# Mutational analysis of a minibinder against a DUF2591 protein

The target was a DUF2591 domain-containing protein from Paraburkholderia.

Target sequence: MNVVELTGADLDYWVARAEGYDAEVIAMHGWRYCRIDVPYHGYQVYEPTQNEMLAARIMQKHFYTVGPAPLEDQNEHGGALRVWMAEAQMNPGFHGLCKADSPWVAICRLRVAEAFWGR

Starting binder sequence: NKLGLPDPEADVVIAISDRRARELLAEVEDPSTSPGRRSAAKQEIIDLYTIMLALGDPDPEVVL

Backbone model:
């Protein structure tokens, strides 16, 4: 699994797995989405890569830091401020960071890297 | 099928569900759709795909 390239529903799925959910990716009509099976509530869409509330809950639960990436990373995009960075500073067994064009995707990549590193 | 419908009825429900899911997906992809409406439409699609899978429609595919 190459975490730095995960996006969309595939990334949502691995975040769901990291968080202990029973998850699937379904594809139809050119649309791929992740759903989780929530007891007593049925299947629910799970999109922490696009849902800031879900992403923020993950960040808070795991004590990640999130913010703009350093200026040199922004310069690769013509000076536009587009790159975000998430970092797991409070895990003594894992010192990782992840970057993305979205803070939510950066958080999600970091969660998957932390949960499954060494796999 | 898991819902116990006879095949002709299941085929009708699948066709109706597929048509509705396509309409909803167009709404999800429309940039003007409000975030709240977009989220609700996604959940409606999931419910329709769940029905289609339960009726044995091979088109929705579990890929992970």
């Amino acid at each position: 699994m190459n975490v730095v390239e995960l996006t969309g529903a595939d990334l949502d799925y691995w975040v769901a797995r990291a968080e202990g959910y029973d998850a699937e990716v379904i594809a139809m009509h050119g649309w791929r989405y992740c759903r989780i099976d929530v007891p007593y509530h049925g299947y629910q869409v799970y999109e922490p890569t696009q849902n800031e509330m879900l992403a923020a809950r993950i960040m808070q639960k795991h004590f990640y830091t999130v913010g703009p990436a350093p200026l040199e990373d922004q310069n690769e995009h013509g000076g536009a401020l587009r790159v975000w960075m998430a970092e797991a500073q409070m895990n003594p067994g894992f010192h990782g960071l992840c970057k993305a064009d979205s803070p939510w995707v950066a958080i999600c990549r970091l969660r998957v890297a932390e949960a499954f590193w060494g796999r | 099928n898991k819902l116990g419908l006879p095949d002709p009825e299941a085929d009708v429900v699948i066709a109706i569900s597929d048509r509705r899911a396509r309409e909803l997906l167009a709404e999800v992809e429309d940039p003007s759709t409000s975030p709240g409406r977009r989220s609700a439409a996604k959940q409606e699609i999931i419910d329709l795909y769940t029905i289609m899978l339960a009726l044995g429609d091979p088109d929705p595919e579990v890929v992970l």

All structures were predicted, and every statement about binding was computed from their interfaces rather than measured.

## The strand tip and the first helix

The first trial combined two binder mutations, D11R and L64A. D11, in the first helix, had no stable contact, while L64, ending the terminal strand, rested against target D10, Y13 and V25 and paired with the V25 backbone. Under these mutations, predicted affinity fell sharply. No reliable complex emerged; alanine may have left the tip underfilled, although the charge reversal could also have contributed.

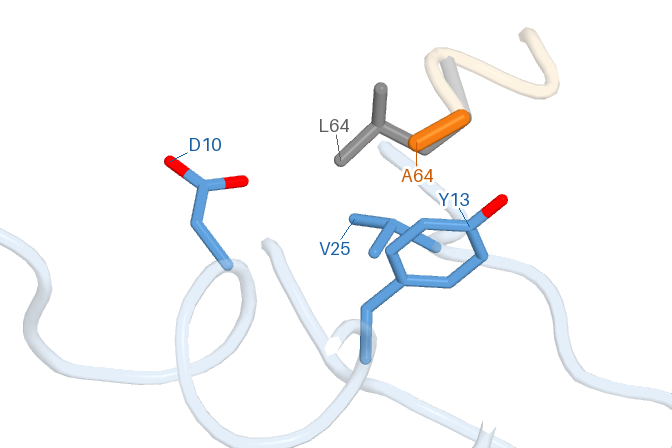
L64A beside target D10, Y13 and V25, with the old side chain gray, the new one orange and target residues blue. Dashes in these pictures mark polar contacts in a single prediction; the discussion ignores those that don't recur across predictions.

R22S and D59E altered a first-helix arginine lying against target H29 and a loop aspartate touching target M28. The pair was flagged as probably far looser than the parent, the best design so far. The variant could not be placed reliably, leaving the cause unresolved.

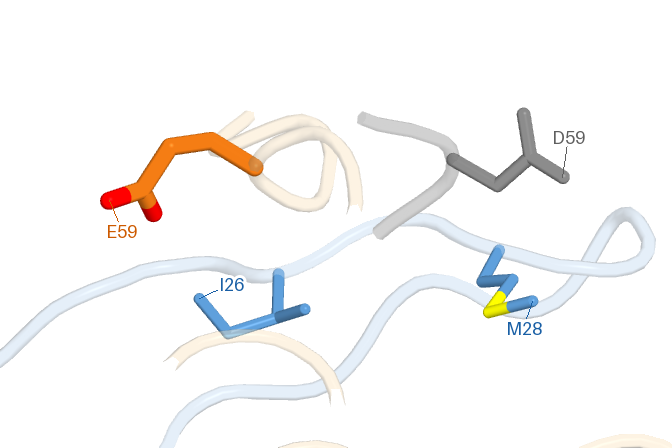
D59E, laid onto the parent's pose, near target I26 and M28.

D18E lengthened a first-helix side chain hydrogen-bonded to target H29, and I45R replaced a second-helix contact with target W31. Swapping in both left a much weaker predicted binder, with no dependable binding mode. Either a displaced carboxylate or a charge against the tryptophan could have been responsible.

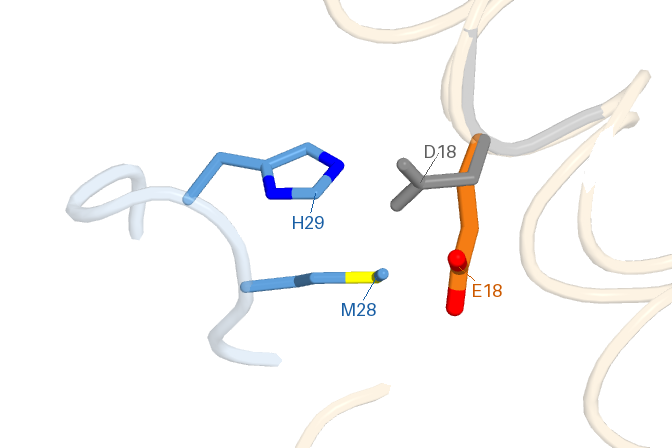
D18E, superimposed on the parent's pose, near target M28 and H29.

## The loop and the terminal strand

P60V and E61Q changed a loop proline touching target M28 and a strand glutamate paired with the backbone of target A27. With both engineered in, the target was predicted to find a tighter partner, and this became the parent. Both contacts persisted, while binder D59 left M28. The contacts did not explain the gain; a freer loop or less negative charge might have helped.

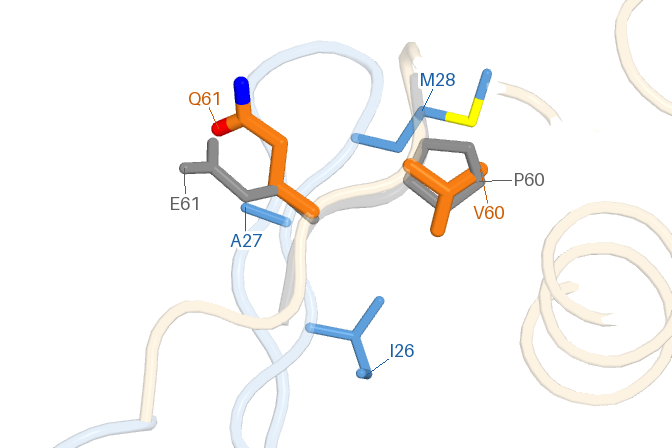
P60V and E61Q alongside target I26, A27 and M28.

L64M exchanged the leucine against target D10, Y13 and V25 for a more flexible hydrophobic residue. The modelled variant seemed about equal as a binder, so the parent stayed. Methionine reproduced the packing and backbone bond, suggesting that either side chain suited the site.

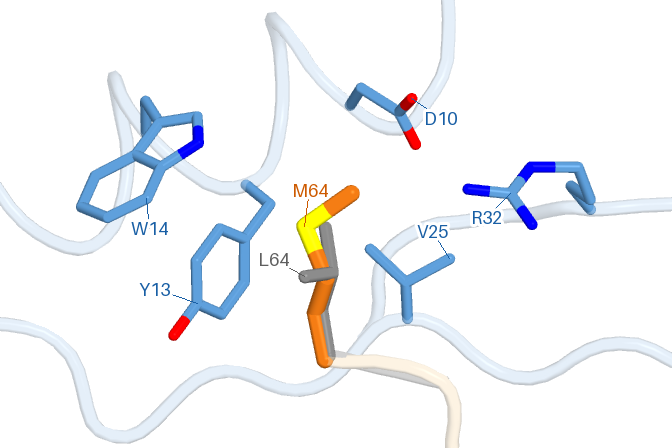
L64M among target D10, Y13, W14, V25 and R32.

V62P replaced a strand valine resting on target E24 and I26. The calculations indicated that it strongly disfavored complex formation, and gave no trustworthy arrangement. Proline lacks an amide hydrogen and restricts the backbone, so it probably distorted the pairing strand.

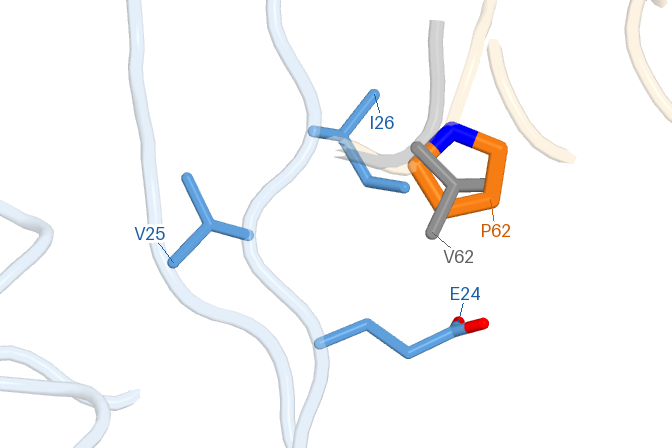
V62P opposite target E24, V25 and I26.

The next trial joined R22H, at the helical contact with target H29, to L64M, at the tip against target D10, Y13 and V25. Under this pair, computed affinity rose, and both were carried forward. M64 retained the tip contacts, while H22 lay against target M28. Binder L25 and K42 gained target Y33, and binder E29 reached target W31; D18 and L25 left H29, and K42 left W31. Since L64M alone had been neutral, histidine probably supplied the gain, perhaps by letting the helices settle differently.

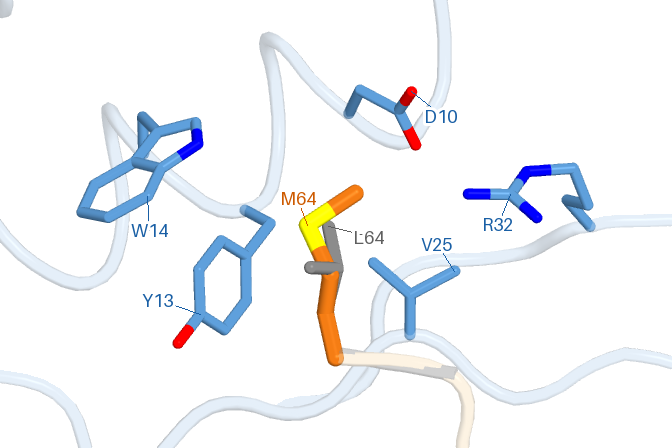
L64M surrounded by target D10, Y13, W14, V25 and R32.

## The helical face and the chain end

K42H and I46Y both altered the second helix. K42 had touched target Y33, formed a salt bridge with E47 and hydrogen-bonded to Q50; I46 had contacted target Y33, R35 and V45. This combination was flagged as probably much looser than the parent, and no credible complex was found. Histidine, shorter and mostly uncharged, would replace the salt bridge poorly, and tyrosine may have crowded its neighbors.

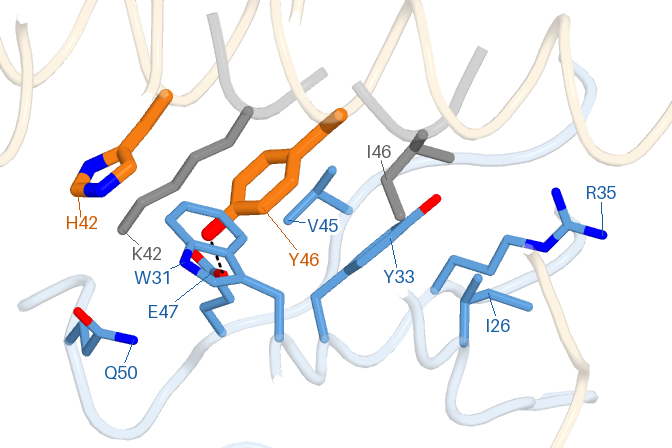
I46Y and K42H facing target W31, Y33, R35, V45, E47 and Q50.

E29Q removed the charge from a first-helix residue lying against target W31. Swapping it in gave a weaker predicted binder. Q29 still touched W31, while binder H22 lost target M28 and V62 gained target I26. These shifts offered no clear explanation.

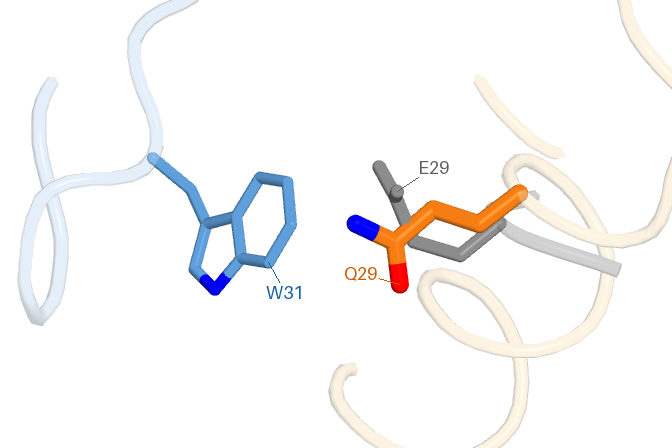
E29Q next to target W31.

L53F enlarged a second-helix residue touching target I26, and M64L restored leucine at the tip against target D10, Y13 and V25. With both introduced, the target was expected to find a looser partner. F53 made no lasting contact, and L64 kept Y13 and V25 but lost D10 and the backbone bond. Because leucine had served well there earlier, phenylalanine may have disturbed the strand's seating, though it was not tested alone.

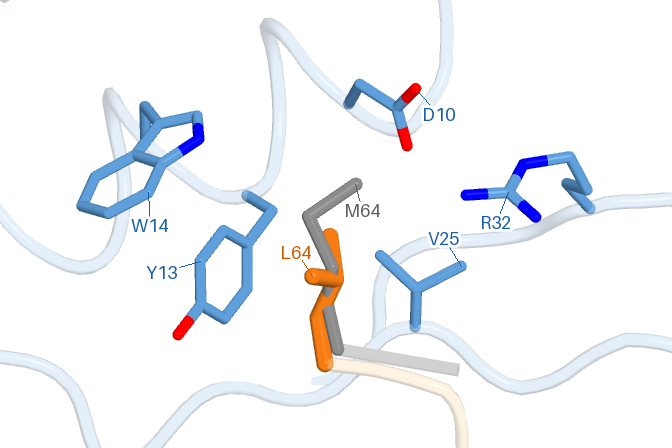
M64L near target D10, Y13, W14, V25 and R32.

## The strand and its approach

V63A shortened a strand residue that contacted target V25 and A27 and paired with the V25 backbone. The modelled variant appeared a far weaker binder. Alanine kept both interactions with V25 but no longer reached A27, and binder H22 and I45 lost target M28 and Y33, respectively. Reduced hydrophobic coverage and alanine's lower strand propensity were plausible causes.

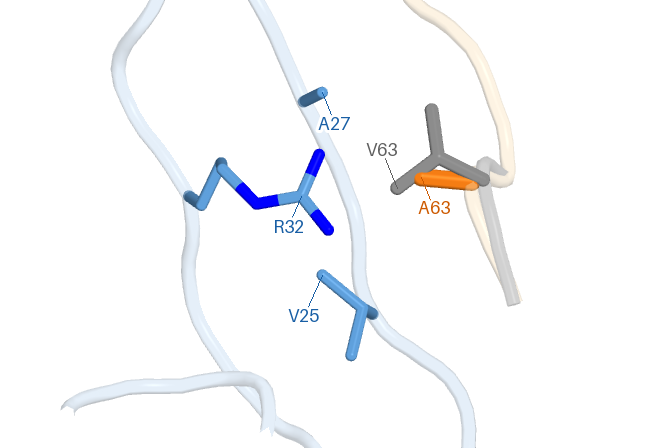
V63A opposite target V25, A27 and R32.

H22F changed the first-helix contact with target M28, while V60R changed a loop residue against target I26 and M28. The calculations indicated that the pair greatly disfavored association, leaving the binder's position uncertain. Arginine may have suited this hydrophobic patch poorly, but its effect could not be separated from phenylalanine's.

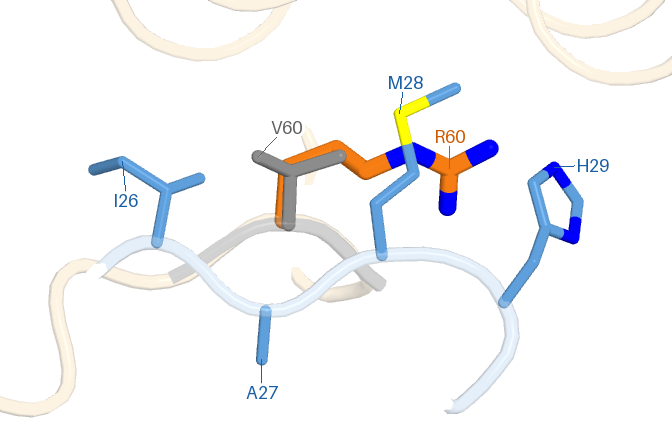
V60R beside target I26, A27, M28 and H29.

## The second helix and its surroundings

Q43K replaced a second-helix glutamine hydrogen-bonded to the backbone of target Y43 and V45. Under this mutation, predicted affinity dropped steeply. Lysine only grazed V45, and the hydrogen bonds disappeared. A glutamine amide can both donate and accept, whereas lysine only donates, which probably made it a poor match for exposed backbone.

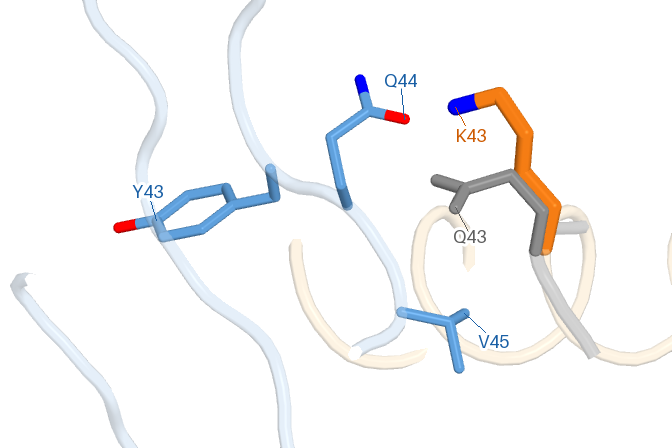
Q43K near target Y43, Q44 and V45.

A21I enlarged a first-helix residue that just brushed target M28, and Q43W replaced the glutamine bonded to target Y43 and V45. The variant was flagged as probably far looser than the parent and could not be docked convincingly. Loss of the amide was again a likely cause, although added bulk at either position might have mattered.

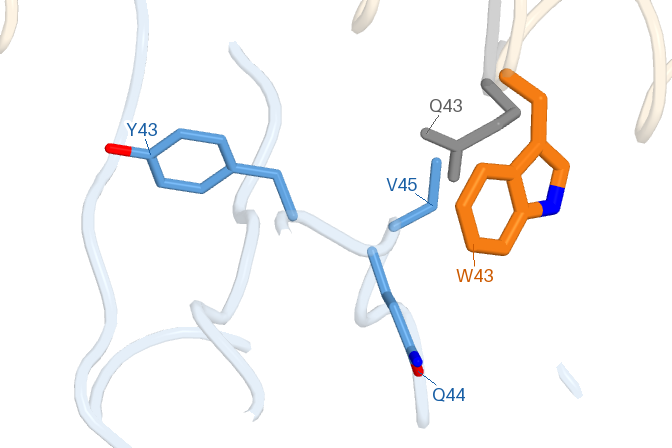
Q43W against target Y43, Q44 and V45.

Q43T shortened that same backbone-binding residue, while V63I enlarged the strand contact with target V25 and A27. Swapping in both produced a much weaker predicted binder. I63 kept valine's interactions and also reached target R32, but T43 made no persistent contact. Threonine was probably too short, although isoleucine's own effect remained unknown.

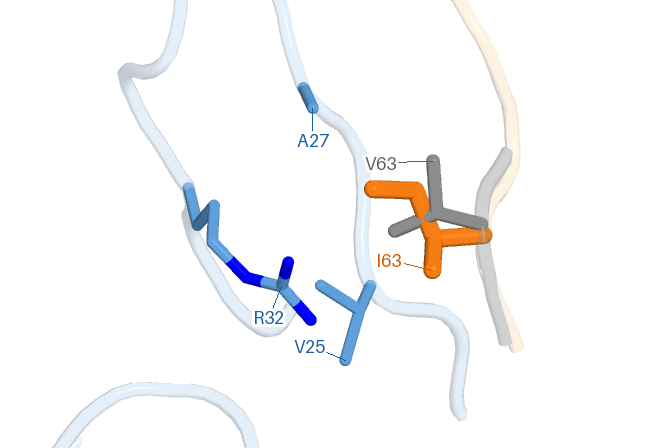
V63I beside target V25, A27 and R32.

K42L replaced the lysine engaging target Y33, E47 and Q50, and M64A truncated the tip against target D10, Y13 and V25. With these engineered in, the target was predicted to find a far looser partner. L42 touched Y33 and V45, and A64 lost only D10. Binder R38 took over the bonds to E47 and Q50, but I45 and I46 left Y33. Arginine's help was apparently insufficient, and either mutation could have caused the decline.

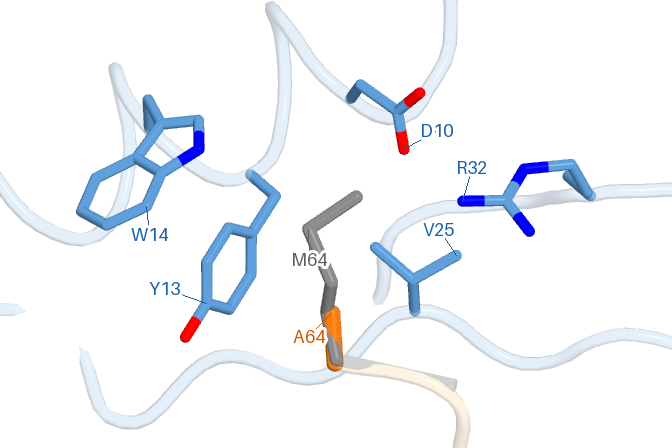
M64A among target D10, Y13, W14, V25 and R32.

I46S placed a small polar side chain where the second-helix isoleucine had rested on target Y33, R35 and V45. The modelled variant seemed a much stronger binder and was retained. S46 lay against Y33 and hydrogen-bonded to both Y33 and R35, with its backbone also engaging R35. Binder D18, H22 and L25 returned to target H29, while the H22–M28, L25–Y33 and E29–W31 contacts lapsed. The hydroxyl probably satisfied polar groups that isoleucine had merely covered, without tyrosine's bulk.

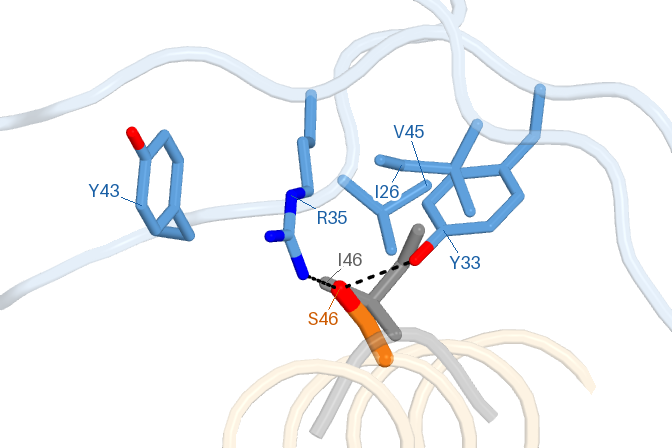
I46S among target I26, Y33, R35, Y43 and V45.

## What the target favors

The best design carried R22H, I46S, P60V, E61Q and L64M. Its interface was modelled with confidence, and it was predicted to bind far better than the starting design.

Final binder sequence: NKLGLPDPEADVVIAISDRRAHELLAEVEDPSTSPGRRSAAKQEISDLYTIMLALGDPDVQVVM

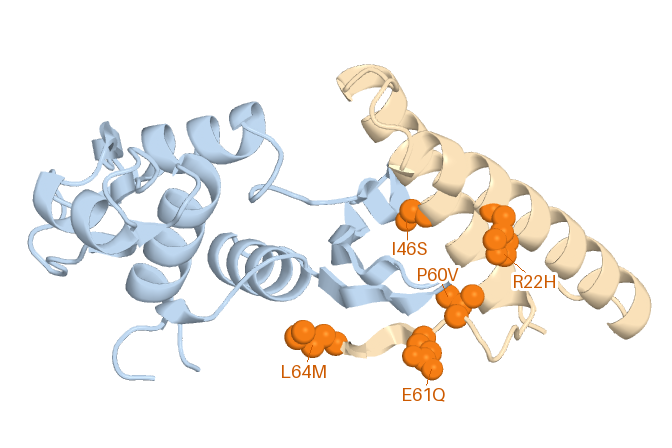
The final complex, with the target pale blue, the binder pale orange and side chains that differ from the start as orange spheres.

The predictions favored a terminal strand paired with the backbone of target V25 and A27. Valine suited binder positions 62 and 63, and either leucine or methionine filled position 64 against target D10 and Y13. V60 and Q61 were favored as a pair. Proline at 62 and alanine at 63 were each strongly disfavored, and both variants with alanine at 64 fared badly.

On the helices, the predictions favored precisely placed polar groups: a small hydroxyl at binder position 46 for target Y33 and R35, glutamine at 43 for the backbone of target Y43 and V45, and, less certainly, lysine at 42 for target E47. Binder T50 added a hydrogen bond to R35, while L25, I45 and Y49 covered target W31, and D18 and H22 met target H29. Keeping binder E29 was also favored. Every replacement of Q43 accompanied a large predicted loss, as did new aromatic rings at 22 and 46 or arginine at 45 and 60, although those last substitutions were tested only in combination with others.